# Side-chain swaps in a minibinder against a Knr4/Smi1-like protein

The binder covered a surface of short helices and loops on a Knr4/Smi1-like domain-containing protein from Paenibacillus sp. DMB5. Leucines, an isoleucine and a phenylalanine formed a hydrophobic patch there, bordered by charged and polar residues.

Target sequence: MLTDSIISNVLKNISEKTSTDQQISKYLSTKSYRQEKIAFNDPLEITDLEKFFRFFSKESKLVLPQDYLDFLLIHNGGILYSHPEYGGGLELLSLQRIEELYAIYKEFLPVGWYPIAVEEGTEFLFIDSNLCNSASRASNYLFWASIEDINDAPTNLNSNFELWLDRYFASQGNRFWEWMKYPVEYYYR

Starting binder, 67 residues: MSDEYLDRVLEIFKEIIELRRKINKLYESGSDDDEEEIQRLQEEVDELYDEAQEIYEEDYEEELEAA

A model of the two together, with the target as the first chain:
Amino acid sequence: MLTDSIISNVLKNISEKTSTDQQISKYLSTKSYRQEKIAFNDPLEITDLEKFFRFFSKESKLVLPQDYLDFLLIHNGGILYSHPEYGGGLELLSLQRIEELYAIYKEFLPVGWYPIAVEEGTEFLFIDSNLCNSASRASNYLFWASIEDINDAPTNLNSNFELWLDRYFASQGNRFWEWMKYPVEYYYR
Amino acid sequence: MSDEYLDRVLEIFKEIIELRRKINKLYESGSDDDEEEIQRLQEEVDELYDEAQEIYEEDYEEELEAA
């Protein structure tokens, strides 16, 4: 009997729902759905990690949490829930893509933050290295923000990567963290 | 970060990766007998993460002295 890590179970479950053509049914209602692309990259190589650490040794002391590294060792990034014709979806950044985006936005980022995903080129999933606990996978280190909002109102996801990814798949690629962002009366104002 | 501290961190993470690969292979085999070995390897990974954290803290203290 396989005793799975959370990340392994998450990836196994989504693989079972994804066709050989890298498509998954995203249900829009009980009777309608749309096919969307989920495609993962190849595993991280040692040379990718060496390059990442050498780049960031000169910039900021960034932490790779255990659960996120576990994911990278299976897939160094990917694209989730992309429309087959119009693109979009959420890009899980490879380490190289993290370096590229960090270099573009670094003057706007809080110390110790780096992006690990982007949606529509404007909304980012960030790791806050200051909240990463080396002794525990249970650290809540993820934030969601645009560059415009990052210093005013970033959304604390109260999650680590592997649990966020599980919930992201459970919500079929929806921003589930926004479902509880405001009290009920806000939506009727 | 100095090259010395960076090299130490890189060696730690290379070891972490090797251990994670061993753990992943044990999960793929699916043997119930492997649960104790997986736990032992995971404890070793946790210790290596702690070592990396100590190196980051040493480097930070040296940066403060240089400022």

The binder's helix 1 lay along the target's I46, L49, F53, L69 and L73, while helix 2 reached the target's K61, Q66 and S134. Each variant was made from, and compared with, the best design so far, called the template. Every structure and binding outcome here was computed, not measured.

## 1. E35→L

Swapping E35 in helix 2 for leucine left predicted binding about the same. The glutamate had no steady contact with the target, and the leucine only grazed the target's L2, probably burying too little surface to matter. The template was unchanged.

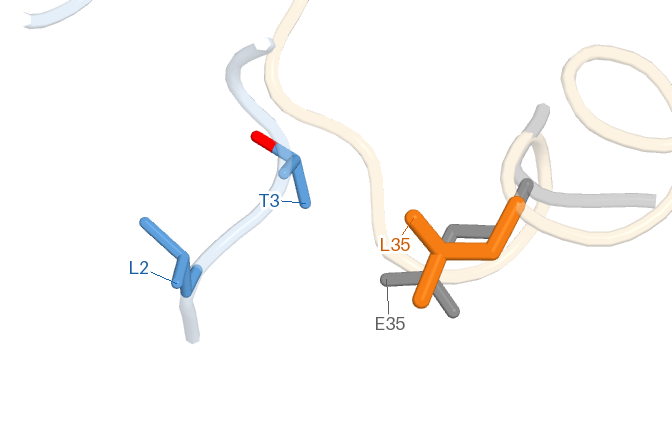
E35→L beside the target's L2 and T3, with the old side chain gray, the new one orange and target residues blue. Only one of the repeated predictions is pictured each time, with dashes for its possible hydrogen bonds; the description keeps to bonds found in a majority of the models.

## 2. F13→W

With F13→W in helix 1, predicted affinity rose sharply. Phenylalanine had rested against the target's L49, F53 and L69; tryptophan kept F53 and L69 but exchanged L49 for L64. The binder's I17 also gained contact with the target's L49 and L69, although the salt bridge from binder D7 to target R54 disappeared. The larger ring probably filled the hydrophobic patch better. This variant became the template.

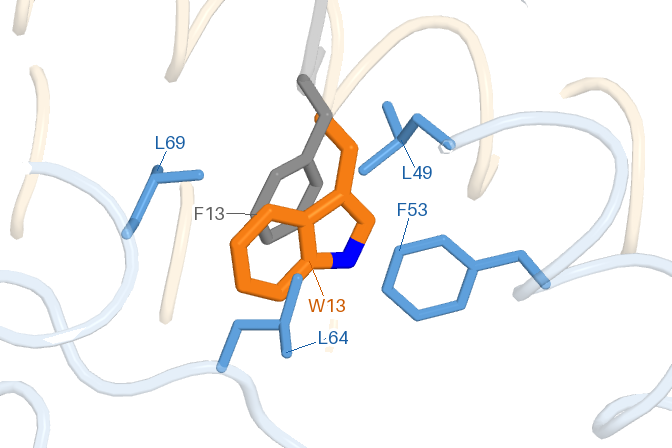
F13→W with the target's L49, F53, L64 and L69.

## 3. Y56→N

Y56→N, in helix 2, weakened predicted binding. Tyrosine had lain against the target's K61 and hydrogen-bonded to it and to the backbone of target L62. Asparagine still touched K61 but lost those bonds, perhaps because it was too short. A new salt bridge from binder E63 to target K61 did not make up the difference.

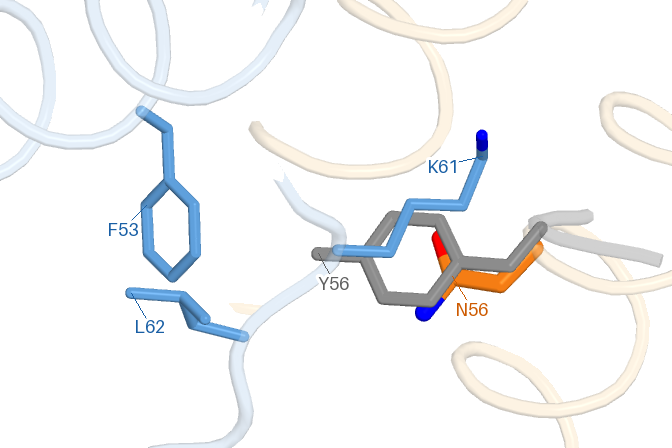
Y56→N with the target's F53, K61 and L62.

## 4. Y27→R

Predicted affinity hardly moved when Y27 in helix 1 became arginine. The tyrosine's packing against the target's T3, D4 and S5 vanished, and the arginine sat near the like-charged target R137. The binder's Y49 and D50 also let go of target S134. These peripheral contacts apparently contributed little, and the template stayed.

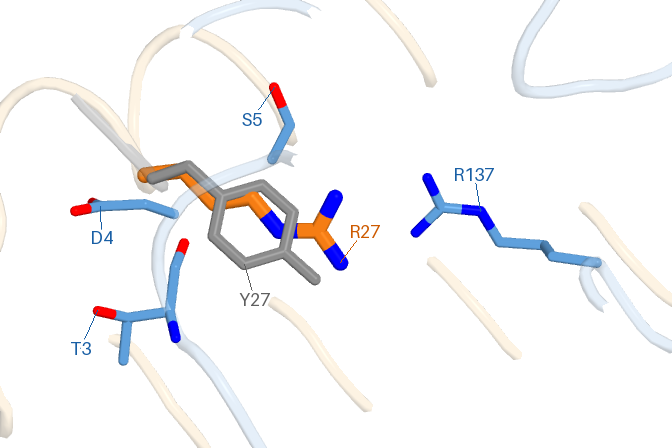
Y27→R with the target's T3, D4, S5 and R137.

## 5. D50→S

The D50→S variant, altered in helix 2, was less likely to bind, by the model. Aspartate had hydrogen-bonded to the target's S134, whereas serine found no steady partner. That bond had also disappeared in variant 4 without a penalty, so its loss alone did not explain the result.

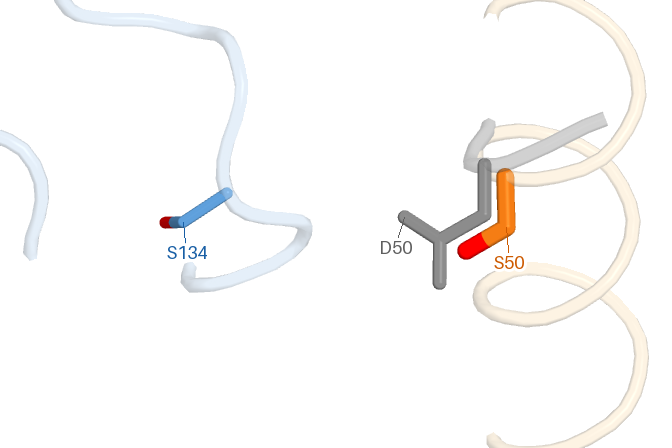
D50→S beside the target's S134.

## 6. R20→Y

Replacing R20 in helix 1 with tyrosine made predicted binding much weaker. Arginine had formed a salt bridge with the target's D70 and a hydrogen bond with its Q66. The variant could not be placed reliably, so its contacts were unknown. A rigid, neutral ring was presumably a poor substitute for a flexible, positive side chain facing an acid.

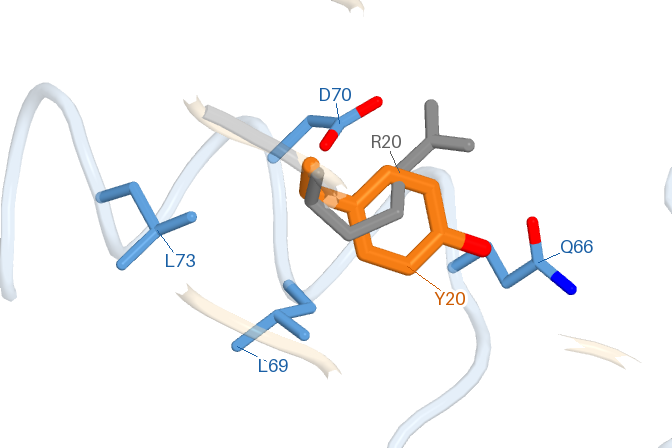
R20→Y, laid onto the earlier design's pose, with the target's Q66, L69, D70 and L73.

## 7. Y49→T

Predicted affinity fell steeply with Y49→T in helix 2. Tyrosine had nestled against the target's V63, Q66 and S134 and hydrogen-bonded to the target backbone at L64 and Q66. With threonine, the model found no convincing binding arrangement. Threonine has a hydroxyl too, but probably lacked the reach and ring surface that this site suited.

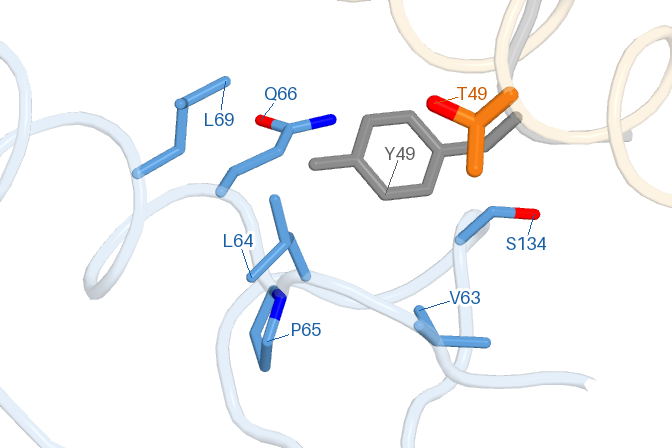
Y49→T with the target's V63, L64, P65, Q66, L69 and S134.

## 8. Y27→H

Histidine in place of Y27 made no real difference to predicted binding. The smaller ring brushed the target's L2 and D4 instead of packing along its T3, D4 and S5. As with arginine, this suggested a tolerant position in helix 1. The template kept its tyrosine.

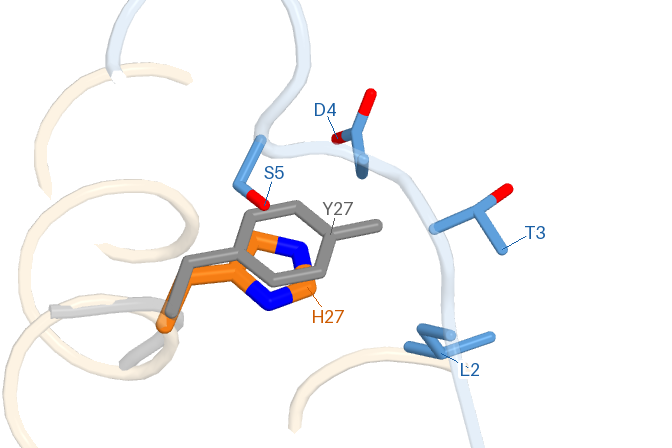
Y27→H with the target's L2, T3, D4 and S5.

## 9. Y56→A

Y56→A left the binder far less likely to bind, by the model. Alanine lost the tyrosine's hydrogen bonds to the target's K61 and L62 and scarcely reached K61. The binder's M1 also lost its backbone bond to target S57 and its packing on target K61. Since asparagine had retained packing and cost less, bulk at this helix 2 position probably helped hold the neighbouring contacts together.

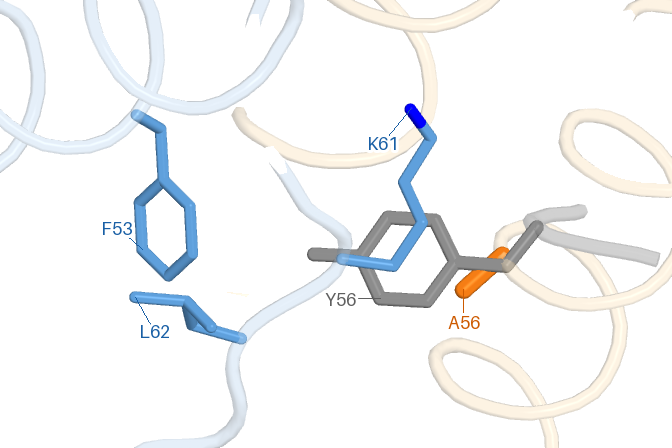
Y56→A with the target's F53, K61 and L62.

## 10. V9→L

For V9→L in helix 1, predicted binding was much weaker. Valine had only skimmed the target's F53, and leucine made no steady contact. The binder's W13 gained target L49 but lost target L69, while the binder's M1 lost its bond to target S57 and its contact with target K61. The longer side chain may have disturbed how its neighbours sat.

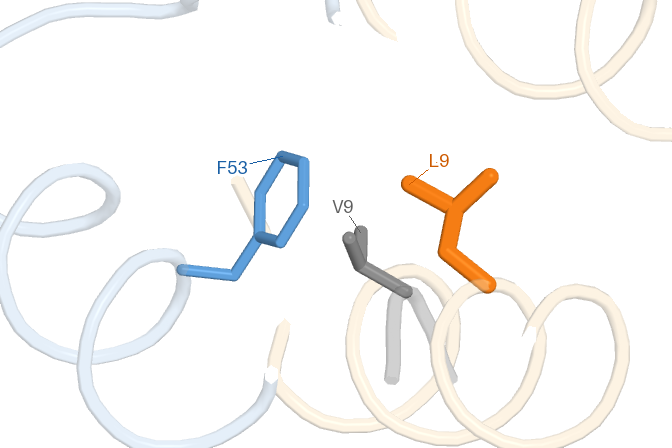
V9→L beside the target's F53.

## 11. Y60→F

Predicted affinity fell when Y60 in helix 2 became phenylalanine. Removing the hydroxyl turned a faint contact with the target's K61 into no steady contact. So small a change in contacts did not clearly account for the outcome.

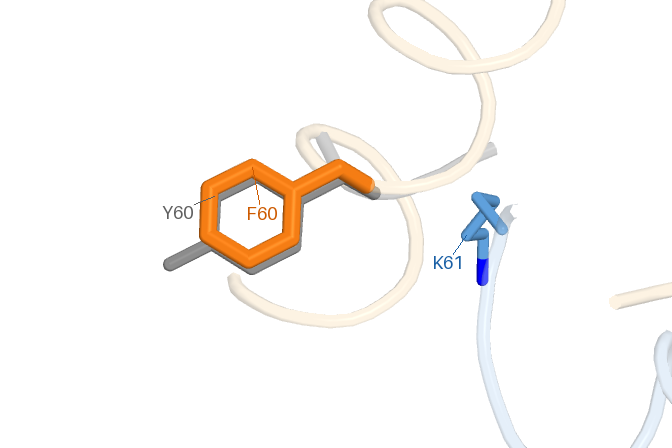
Y60→F beside the target's K61.

## 12. M1→G

M1→G, in the binder's N-terminal loop, gave weaker predicted binding. Methionine had lain against the target's S57 and K61, with a backbone-to-backbone hydrogen bond to S57. Glycine kept none of this, and the binder's Y56 lost its backbone hydrogen bond to target K61. Without a side chain, the terminus was probably too loose to stay seated.

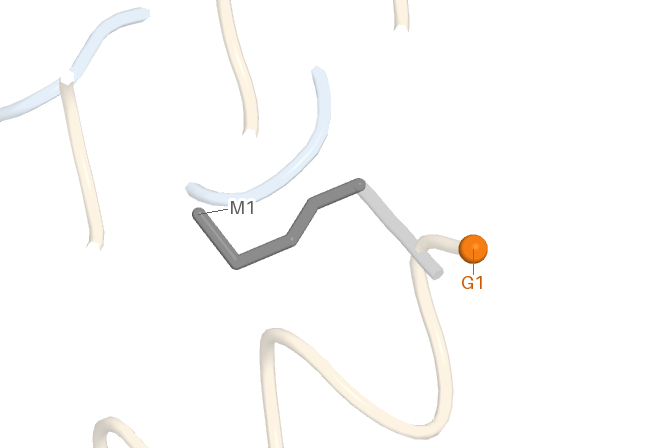
M1→G, with the old binder laid onto the new pose and no target residue close enough to be drawn.

## 13. M1→R

With arginine replacing the binder's M1, predicted affinity dropped a long way. Arginine still touched the target's S57 and hydrogen-bonded to its backbone, but put a positive charge near the target's K61, where methionine had packed. The binder's L6 also lost target S57. Repulsion could explain why this swap cost more than glycine.

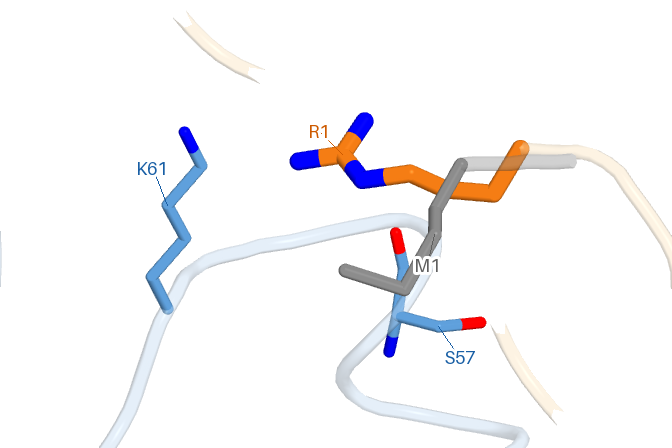
M1→R with the target's S57 and K61.

## 14. I16→M

The model rated I16→M, in helix 1, much less likely to bind. Both side chains made only glancing contact with the target's L69, but the binder shifted position. Its M1, L6 and L10 lost packing on the target's K61, S57 and F53, respectively, and new contacts, including a salt bridge from binder D3 to target R54, did not compensate. The branched isoleucine may have helped set the helix's placement.

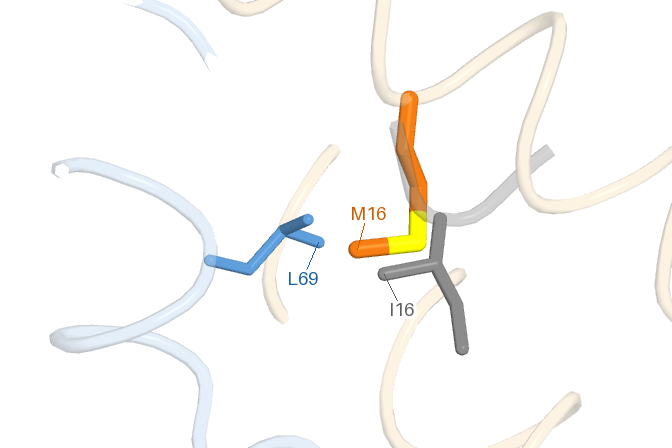
I16→M beside the target's L69.

## 15. I17→V

Predicted binding was stronger with I17→V in helix 1. Isoleucine had contacted the target's L49, L69 and L73; valine kept L69 and L73 and touched I46 instead of L49. The binder's Q42 lost contact with target R137, and its D50 with target S134. The smaller side chain may have fitted more comfortably one turn from the binder's bulky W13. This variant became the template.

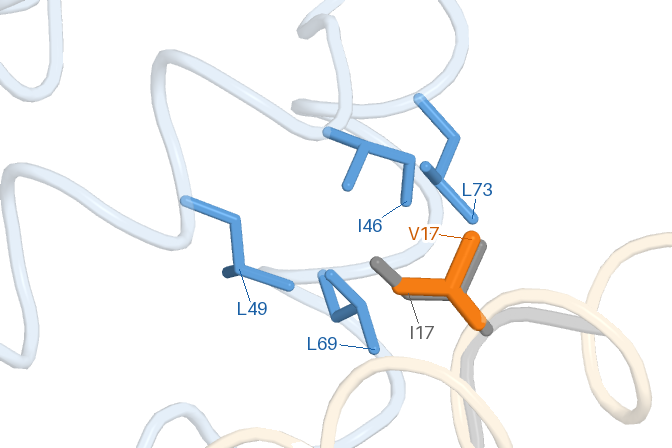
I17→V with the target's I46, L49, L69 and L73.

## The resulting design

The best design carried F13→W and I17→V. Its interface was modelled with confidence, and its predicted binding was much stronger than that of the starting binder.

Final sequence: MSDEYLDRVLEIWKEIVELRRKINKLYESGSDDDEEEIQRLQEEVDELYDEAQEIYEEDYEEELEAA

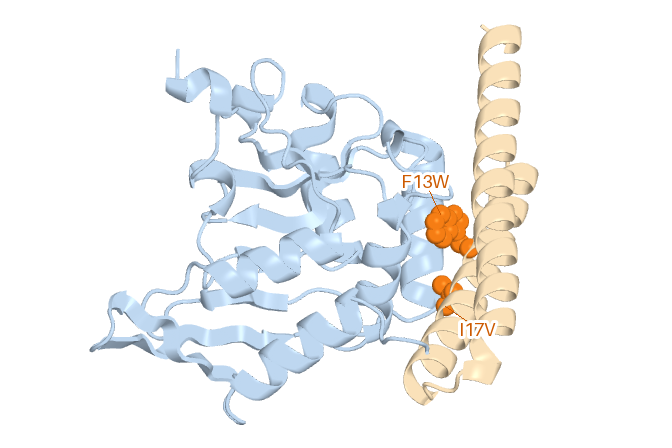
The final complex, with the target pale blue, the binder pale orange and side chains that differ from the start as orange spheres.

## What the predictions favored

The predictions favored a hydrophobic face on binder helix 1, with a large aromatic W13 against the target's F53, V63 and L64, and a compact V17 against its I46, L69 and L73. Polar anchors bordered this face: the binder's positive R20 at target D70 and Q66, and its Y49 and Y56, offering both ring surface and hydrogen bonds along the target's K61 to Q66. A long, uncharged M1 on the binder suited the target's S57 and K61.

Binder positions 27 and 35 tolerated the swaps tried, but light contact did not guarantee freedom: the model preferred to keep the binder's V9, I16, D50 and Y60. It disfavored shrinking the anchoring tyrosines, replacing the arginine facing target D70 with a neutral ring, and putting either glycine or a positive side chain at binder position 1, beside target K61.